# Nanobody mutations against a cyclophilin TM1367-like protein

The target was the cyclophilin TM1367-like domain-containing protein from Nitrososphaerota.

Target sequence: MSLSRIPVRIEVEGVGSFEGELIRFYAPMTVRALLNMLPIGGAIALWDYAIYFQIELSRGAEKIVRRIKPGDILYWPPGSCIALAFSEASPPAQMVKIGEYKGDYERLRGARAGARIRISKL

Starting nanobody, numbered sequentially: QVQLVESGGGLVQAGGSLRLSCAASGFTVRFYAMGWYRQAPGKQRELVAAITSDGTTNYGDSVKGRFTISRGNAKNTVYLQMNSLSVEDTAVYYCARLHVRLSSGKWTFDVQYWGQGTQVTVSS

Predicted structure:
Amino acid sequence: MSLSRIPVRIEVEGVGSFEGELIRFYAPMTVRALLNMLPIGGAIALWDYAIYFQIELSRGAEKIVRRIKPGDILYWPPGSCIALAFSEASPPAQMVKIGEYKGDYERLRGARAGARIRISKL
Amino acid sequence: QVQLVESGGGLVQAGGSLRLSCAASGFTVRFYAMGWYRQAPGKQRELVAAITSDGTTNYGDSVKGRFTISRGNAKNTVYLQMNSLSVEDTAVYYCARLHVRLSSGKWTFDVQYWGQGTQVTVSS
């Protein structure tokens, strides 16, 4: 079966691991490009509703999200970054949903700037 | 090692045009926000133009309509086309690699790396 939902492991230094999925239906071409790049990672930075890290992907906003929810995996084209949301928020312009992760979102809220994150295919 | 090397500066008469280039090494420009800043004598360095990773551009009010920022991704180079130059455009122009930050729903640019600068002098 061709996977429309691709399982991933998310490891965050000082926090632990989460399981998630990249979901083609949200942004097929963006997810396709990300799958070819796995594993991805870097040093995180913080927003008030998410952690994020920069990646080397340059794509436009394939389908913008109207609302950010805890558990969203997001791509933000202007900053070329991936975000993991732990709170509900109104999105900035051009925010793209690319998947979901599961677990205790409050653990992710405690991540420190500069900590390493890694997302890999399960 | 990240390096930004500006070129194309010089002396030009008012009303004239110049094209600045910024050759980047140590990273691929299309994955980053890039900008041009300038510093006139006795003034603070100011943003002239920025281009985000997705190609969105932003211009300072005093240059809007006259200047154009662009990328040559194959040459790993950022350009600033400057038309209808005036004496007030005299400055050292700096290329910069930018980090785009979100704070309270607004984006801002933090400069990660500066180039060495290139002098532009507009004579009347």

All structures and outcomes here were computed rather than measured, so each verdict on binding is a prediction drawn from a modeled interface.

## Round 1: A33V

The CDR1 mutation A33V was predicted to be beneficial and entered the parent sequence. Ala33 had no consistent target contact, whereas valine grazed the target's Pro78. The nanobody also shifted, gaining backbone hydrogen bonds from its Ser53, Val100 and Leu102 to target Pro78, Trp47 and Asp48, respectively. Its Ser53 lost a bond to target Ser58, and its Trp107 left Pro78. The benefit may have come more from this repositioning than from valine's own contact.

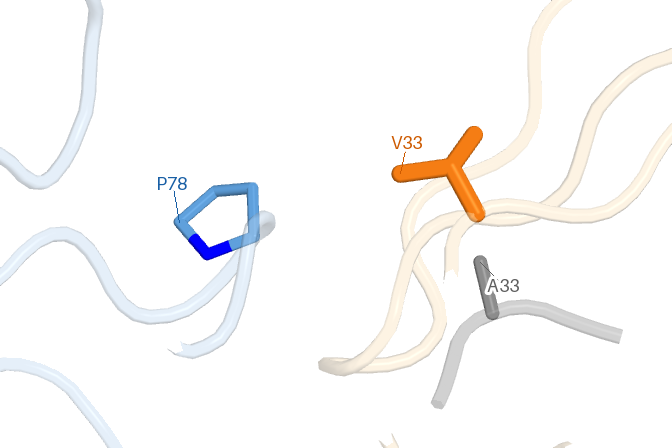
A33V beside target Pro78, with the old side chain in gray, the new one in orange and target residues in blue. Each close-up shows one of several predicted models, with close polar atoms joined by dashes; the text follows the consensus of the predictions, so the two can differ.

## Round 2: T52L and S104W

Combining T52L in CDR2 with S104W in CDR3 ranked lower than the parent sequence. Leucine rested against target Pro78, as threonine had. Ser104 had contacted target Ala89 and hydrogen-bonded to the Ser90 backbone; tryptophan instead bonded to target Asp48, which lost its backbone bond to binder Leu102. A small polar residue may suit this loop better, but neither mutation was tested alone.

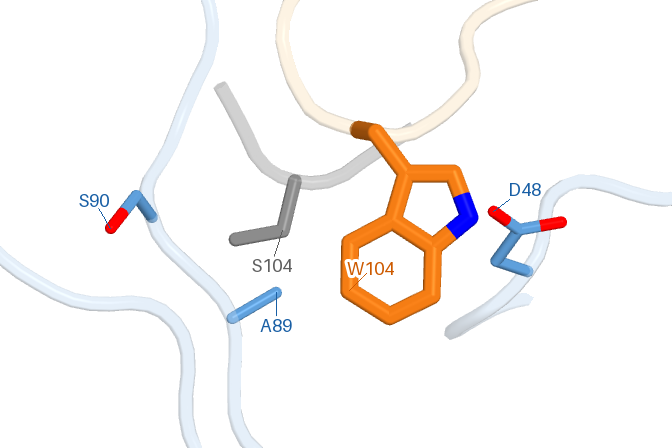
S104W with target Asp48, Ala89 and Ser90.

## Round 3: L102I

L102I in CDR3 was predicted to diminish binding and was dropped. Isoleucine kept leucine's contacts with target Trp47, Trp76 and Pro92 but lost Tyr49 and the backbone bond to Asp48. Binder Ser104 also let go of target Ala89 and Ser90. Branching closer to the backbone may have disturbed the fit of CDR3.

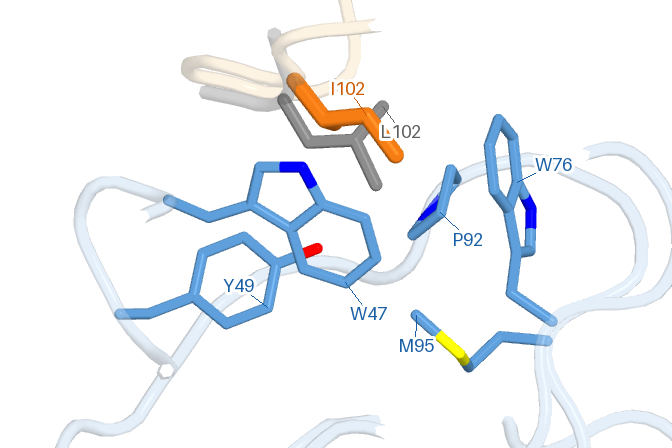
L102I among target Trp47, Tyr49, Trp76 and Pro92.

## Round 4: F31I and Y32S

The predicted effect of F31I with Y32S, both in CDR1, was strongly negative. Phe31 had lain against target Glu56 and Leu57 and made a backbone hydrogen bond to Gln54, which binder Tyr32 also contacted. The mutant could not be placed reliably, so its contacts were unknown. Removing two adjacent aromatic rings plausibly cost too much packing surface.

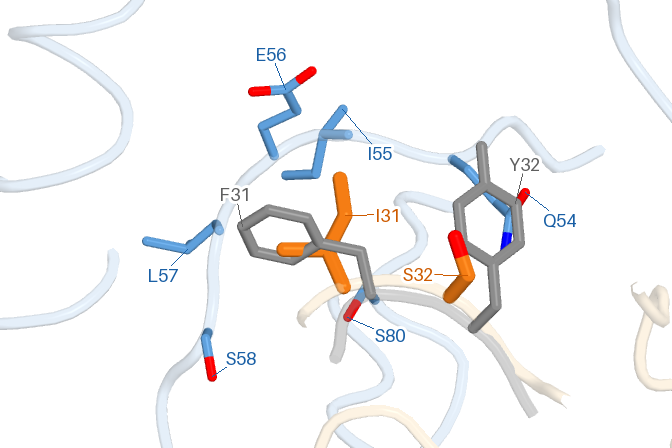
F31I and Y32S with the target stretch from Gln54 to Ser58.

## Round 5: F31L

F31L alone ranked far lower, again without a dependable binding geometry. Leucine is also hydrophobic, which suggests that the target's Glu56–Leu57 stretch favored the size or flat shape of the phenyl ring.

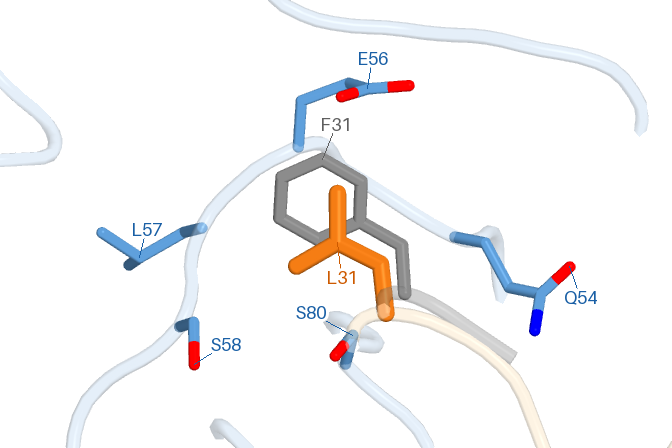
F31L with target Gln54, Glu56, Leu57, Ser58 and Ser80.

## Round 6: L102F

L102F was predicted to be deleterious. Of leucine's target partners, phenylalanine retained only Pro92, and binder Ser104 again lost its contacts. New hydrogen bonds from binder Ser53 to target Ser58, Pro77 and Pro78 apparently did not compensate. Together with L102I, this suggested that shape mattered here beyond hydrophobicity, and Leu102 stayed.

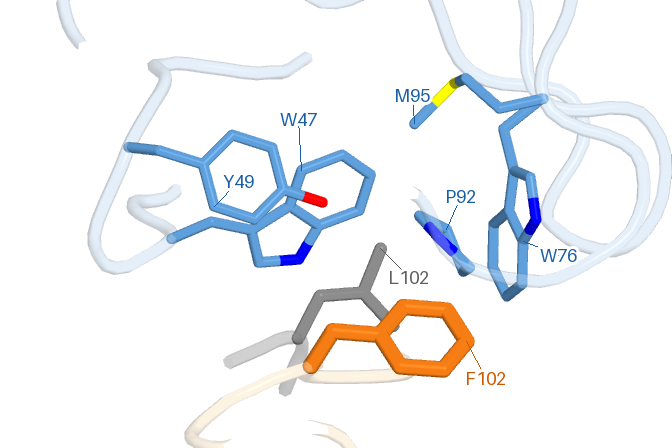
L102F among target Trp47, Tyr49, Trp76 and Pro92.

## Round 7: D54T

With D54T in CDR2, the design ranked lower. Aspartate had sat against target Pro77 and Pro78 and hydrogen-bonded to Gln94; threonine kept only Pro77. Binder Phe31 and Ser53 gained hydrogen bonds, while Leu102 and Ser104 lost contacts. The cost could reflect the missing carboxylate, the looser CDR3, or both.

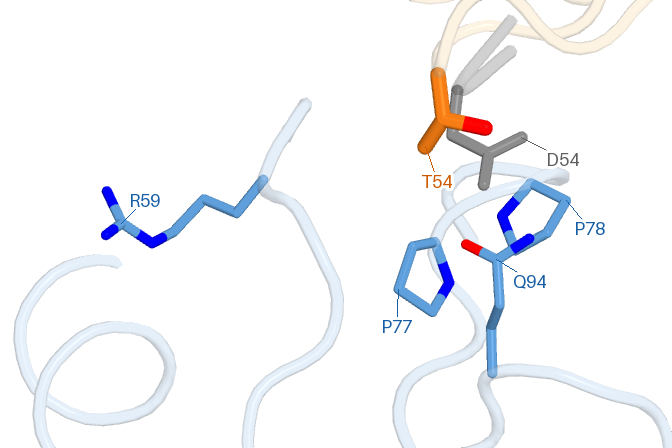
D54T near target Pro77, Pro78 and Gln94.

## Round 8: T56Y and W107V

T56Y in CDR2 and W107V in CDR3 were together predicted to boost binding, and both joined the parent sequence. Thr56 had brushed target Gln94, while tyrosine found no lasting partner. Trp107 had leaned on target Trp76, while valine only skimmed Trp76 and Pro92. Binder Ser103 gained a contact with target Asp48, but the contacts of the mutated residues did not explain the improvement.

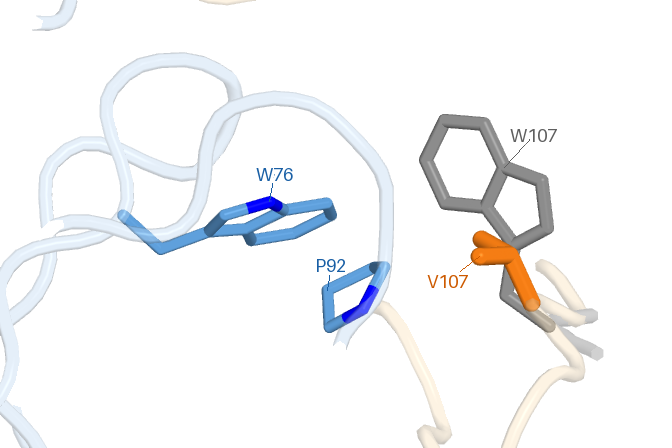
W107V with target Trp76 and Pro92.

## Round 9: H99P and V100P

The CDR3 pair H99P and V100P was predicted to be strongly deleterious. His99 had lightly touched target Tyr52, and Val100 had contacted target Trp76 and formed a backbone hydrogen bond to Trp47. No trustworthy arrangement emerged for the mutant. Consecutive prolines restrict a backbone severely and may have distorted the loop, although this round could not separate their effects.

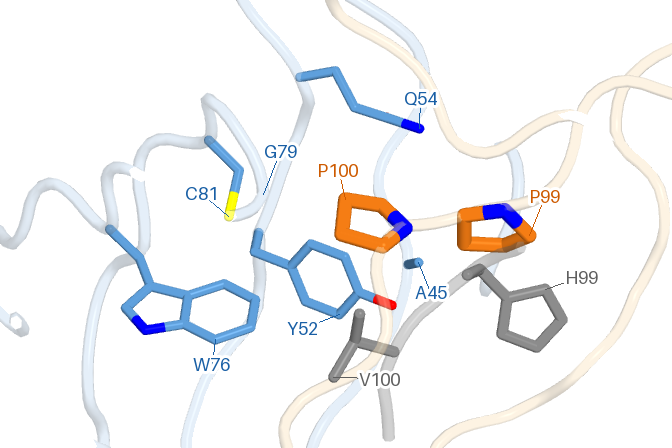
H99P and V100P near target Tyr52, Gln54 and Trp76.

## Round 10: R30N and V100Y

R30N in CDR1 with V100Y in CDR3 ranked far lower. Arg30 had hydrogen-bonded to target Ser58, whereas the shorter asparagine made no persistent contact. Tyr100 preserved valine's interactions with target Trp47 and Trp76 and added Pro78 and Gly79. The lost arginine bond or crowding by tyrosine could each have contributed.

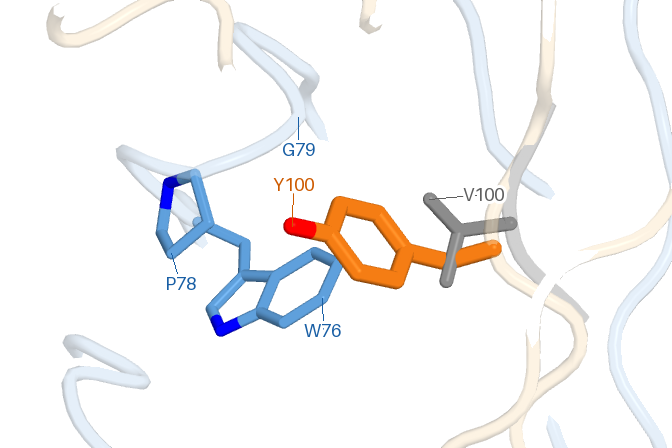
V100Y with target Trp76, Pro78 and Gly79.

## Round 11: V100P and Q112D

V100P with Q112D, both in CDR3, had a large positive predicted effect, and the pair was carried forward. Pro100 kept valine's interactions, added a backbone hydrogen bond to target Tyr52 and nestled against Trp47 and Tyr52. Binder Val107 settled onto target Trp76 and Pro92, and binder Phe109 onto Trp76.

Proline packs well against aromatic rings and may have stiffened CDR3 in a useful shape. Position 112 had no stable target contact before or after, though an indirect contribution remained possible. In hindsight, round 9 probably suffered from H99P or the double proline.

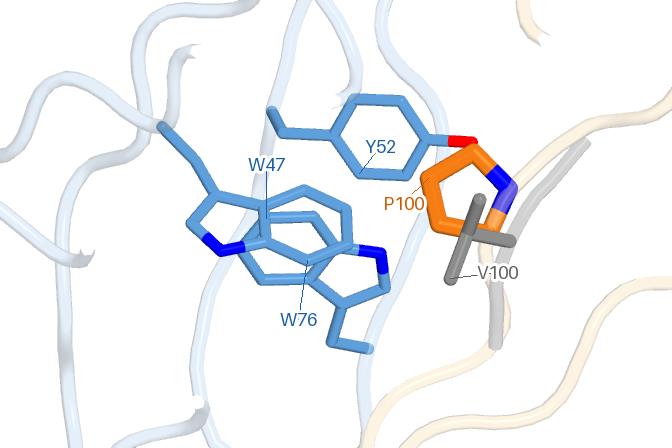
V100P with target Trp47, Tyr52 and Trp76.

## Round 12: R30I and F31L

R30I and F31L in CDR1 were predicted to diminish binding sharply. Isoleucine, unable to form arginine's side-chain hydrogen bonds, made only glancing contact with target Ser58. Leu31 kept the backbone bond to target Gln54 and contacts with Glu56 and Ser80, but lost Leu57 and Ser58. This agreed with round 5, although the share due to R30I was unresolved.

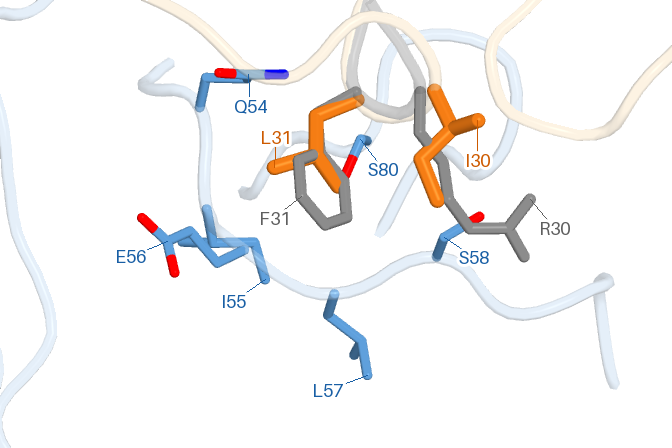
R30I and F31L with target Gln54 through Ser58, and Ser80.

## Round 13: S104G and V107Y

The design carrying S104G and V107Y in CDR3 ranked far below the parent sequence. Lacking serine's hydroxyl, Gly104 lost the bond to target Ser90 and made only faint contacts. Tyr107 kept target Trp76 but lost Pro92. Binder Ser103 gained a hydrogen bond to target Asp48, yet binder Leu102 lost its own, and Pro100 no longer packed against target Trp47 and Tyr52. Added flexibility, added bulk or both may have unsettled the loop.

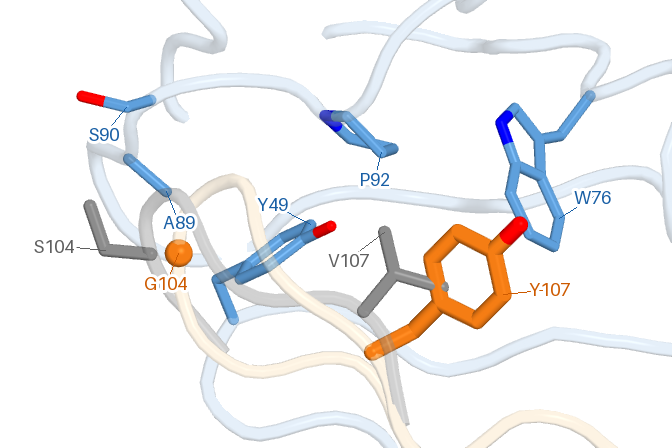
S104G and V107Y with target Tyr49, Trp76, Ala89, Ser90 and Pro92.

## Round 14: Y56T

The CDR2 reversion Y56T was predicted to be neutral, so the parent sequence kept Tyr56. By this stage, tyrosine packed against and hydrogen-bonded to target Gln94. Threonine hardly reached it, but binder Asp54 picked up a bond to Gln94, perhaps compensating. This hinted that W107V drove the gain in round 8, although the background had since changed.

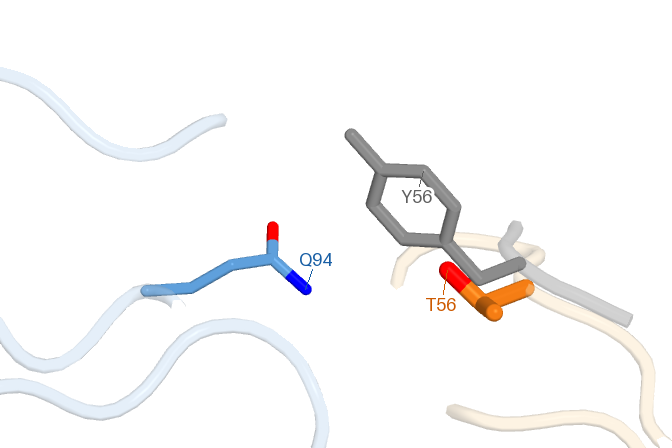
Y56T beside target Gln94.

## Round 15: R101F

The predicted effect of R101F in CDR3 was negative. Arginine had only grazed target Trp47, whereas phenylalanine lay against Trp47 and Asp48. Meanwhile, binder Phe109 lost contact with target Trp76, so the local gain may have come at the expense of packing further along the loop.

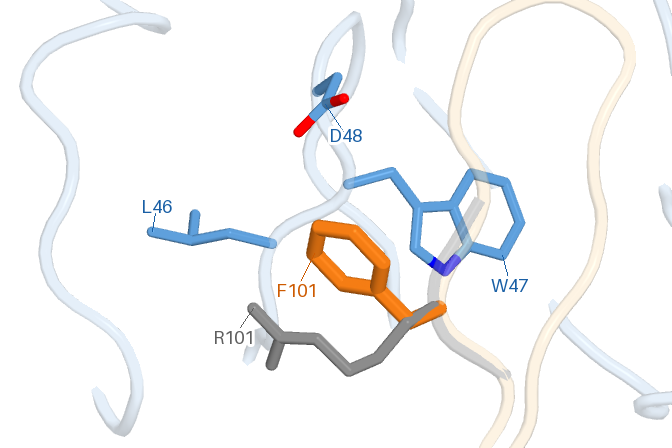
R101F with target Leu46, Trp47 and Asp48.

## Final sequence

The best design came from round 11 and carried A33V, T56Y, V100P, W107V and Q112D. It ranked far higher than the start, with a confidently predicted interface.

Final nanobody: QVQLVESGGGLVQAGGSLRLSCAASGFTVRFYVMGWYRQAPGKQRELVAAITSDGYTNYGDSVKGRFTISRGNAKNTVYLQMNSLSVEDTAVYYCARLHPRLSSGKVTFDVDYWGQGTQVTVSS

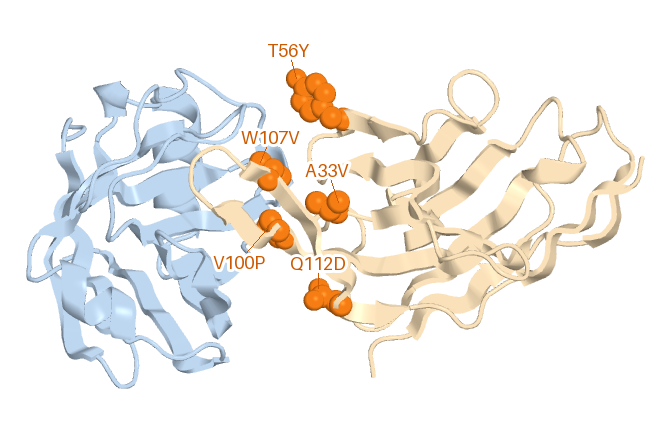
The final complex, with the target in pale blue, the binder in pale orange and side chains that differ from the start as orange spheres.

## What the predictions favor

The predictions favored a CDR3 fitted closely to the target's aromatic Trp47, Tyr49, Tyr52 and Trp76. On the binder, that meant proline at 100, leucine at 102 and a compact valine at 107, supported by Phe109. Backbone hydrogen bonds to target Trp47, Asp48 and Tyr52 accompanied this packing, and the binder's small polar Ser104 reached the target's Ser90 backbone.

In CDR1, the preferred residues were aromatic Phe31 and Tyr32 along target Gln54 to Ser58, a long hydrogen-bonding Arg30, and valine over alanine at 33. In CDR2, Thr52, Ser53 and Asp54 covered the target's Pro77–Pro78 patch, while position 56 accepted tyrosine or threonine.

The single mutations to avoid, by these predictions, were F31L, D54T, R101F, L102I and L102F. Replacing Arg30, Tyr32, Thr52 or Ser104, placing tyrosine at 100 or 107, and adding proline at 99 were disfavored only in pairs, so their individual costs remained uncertain.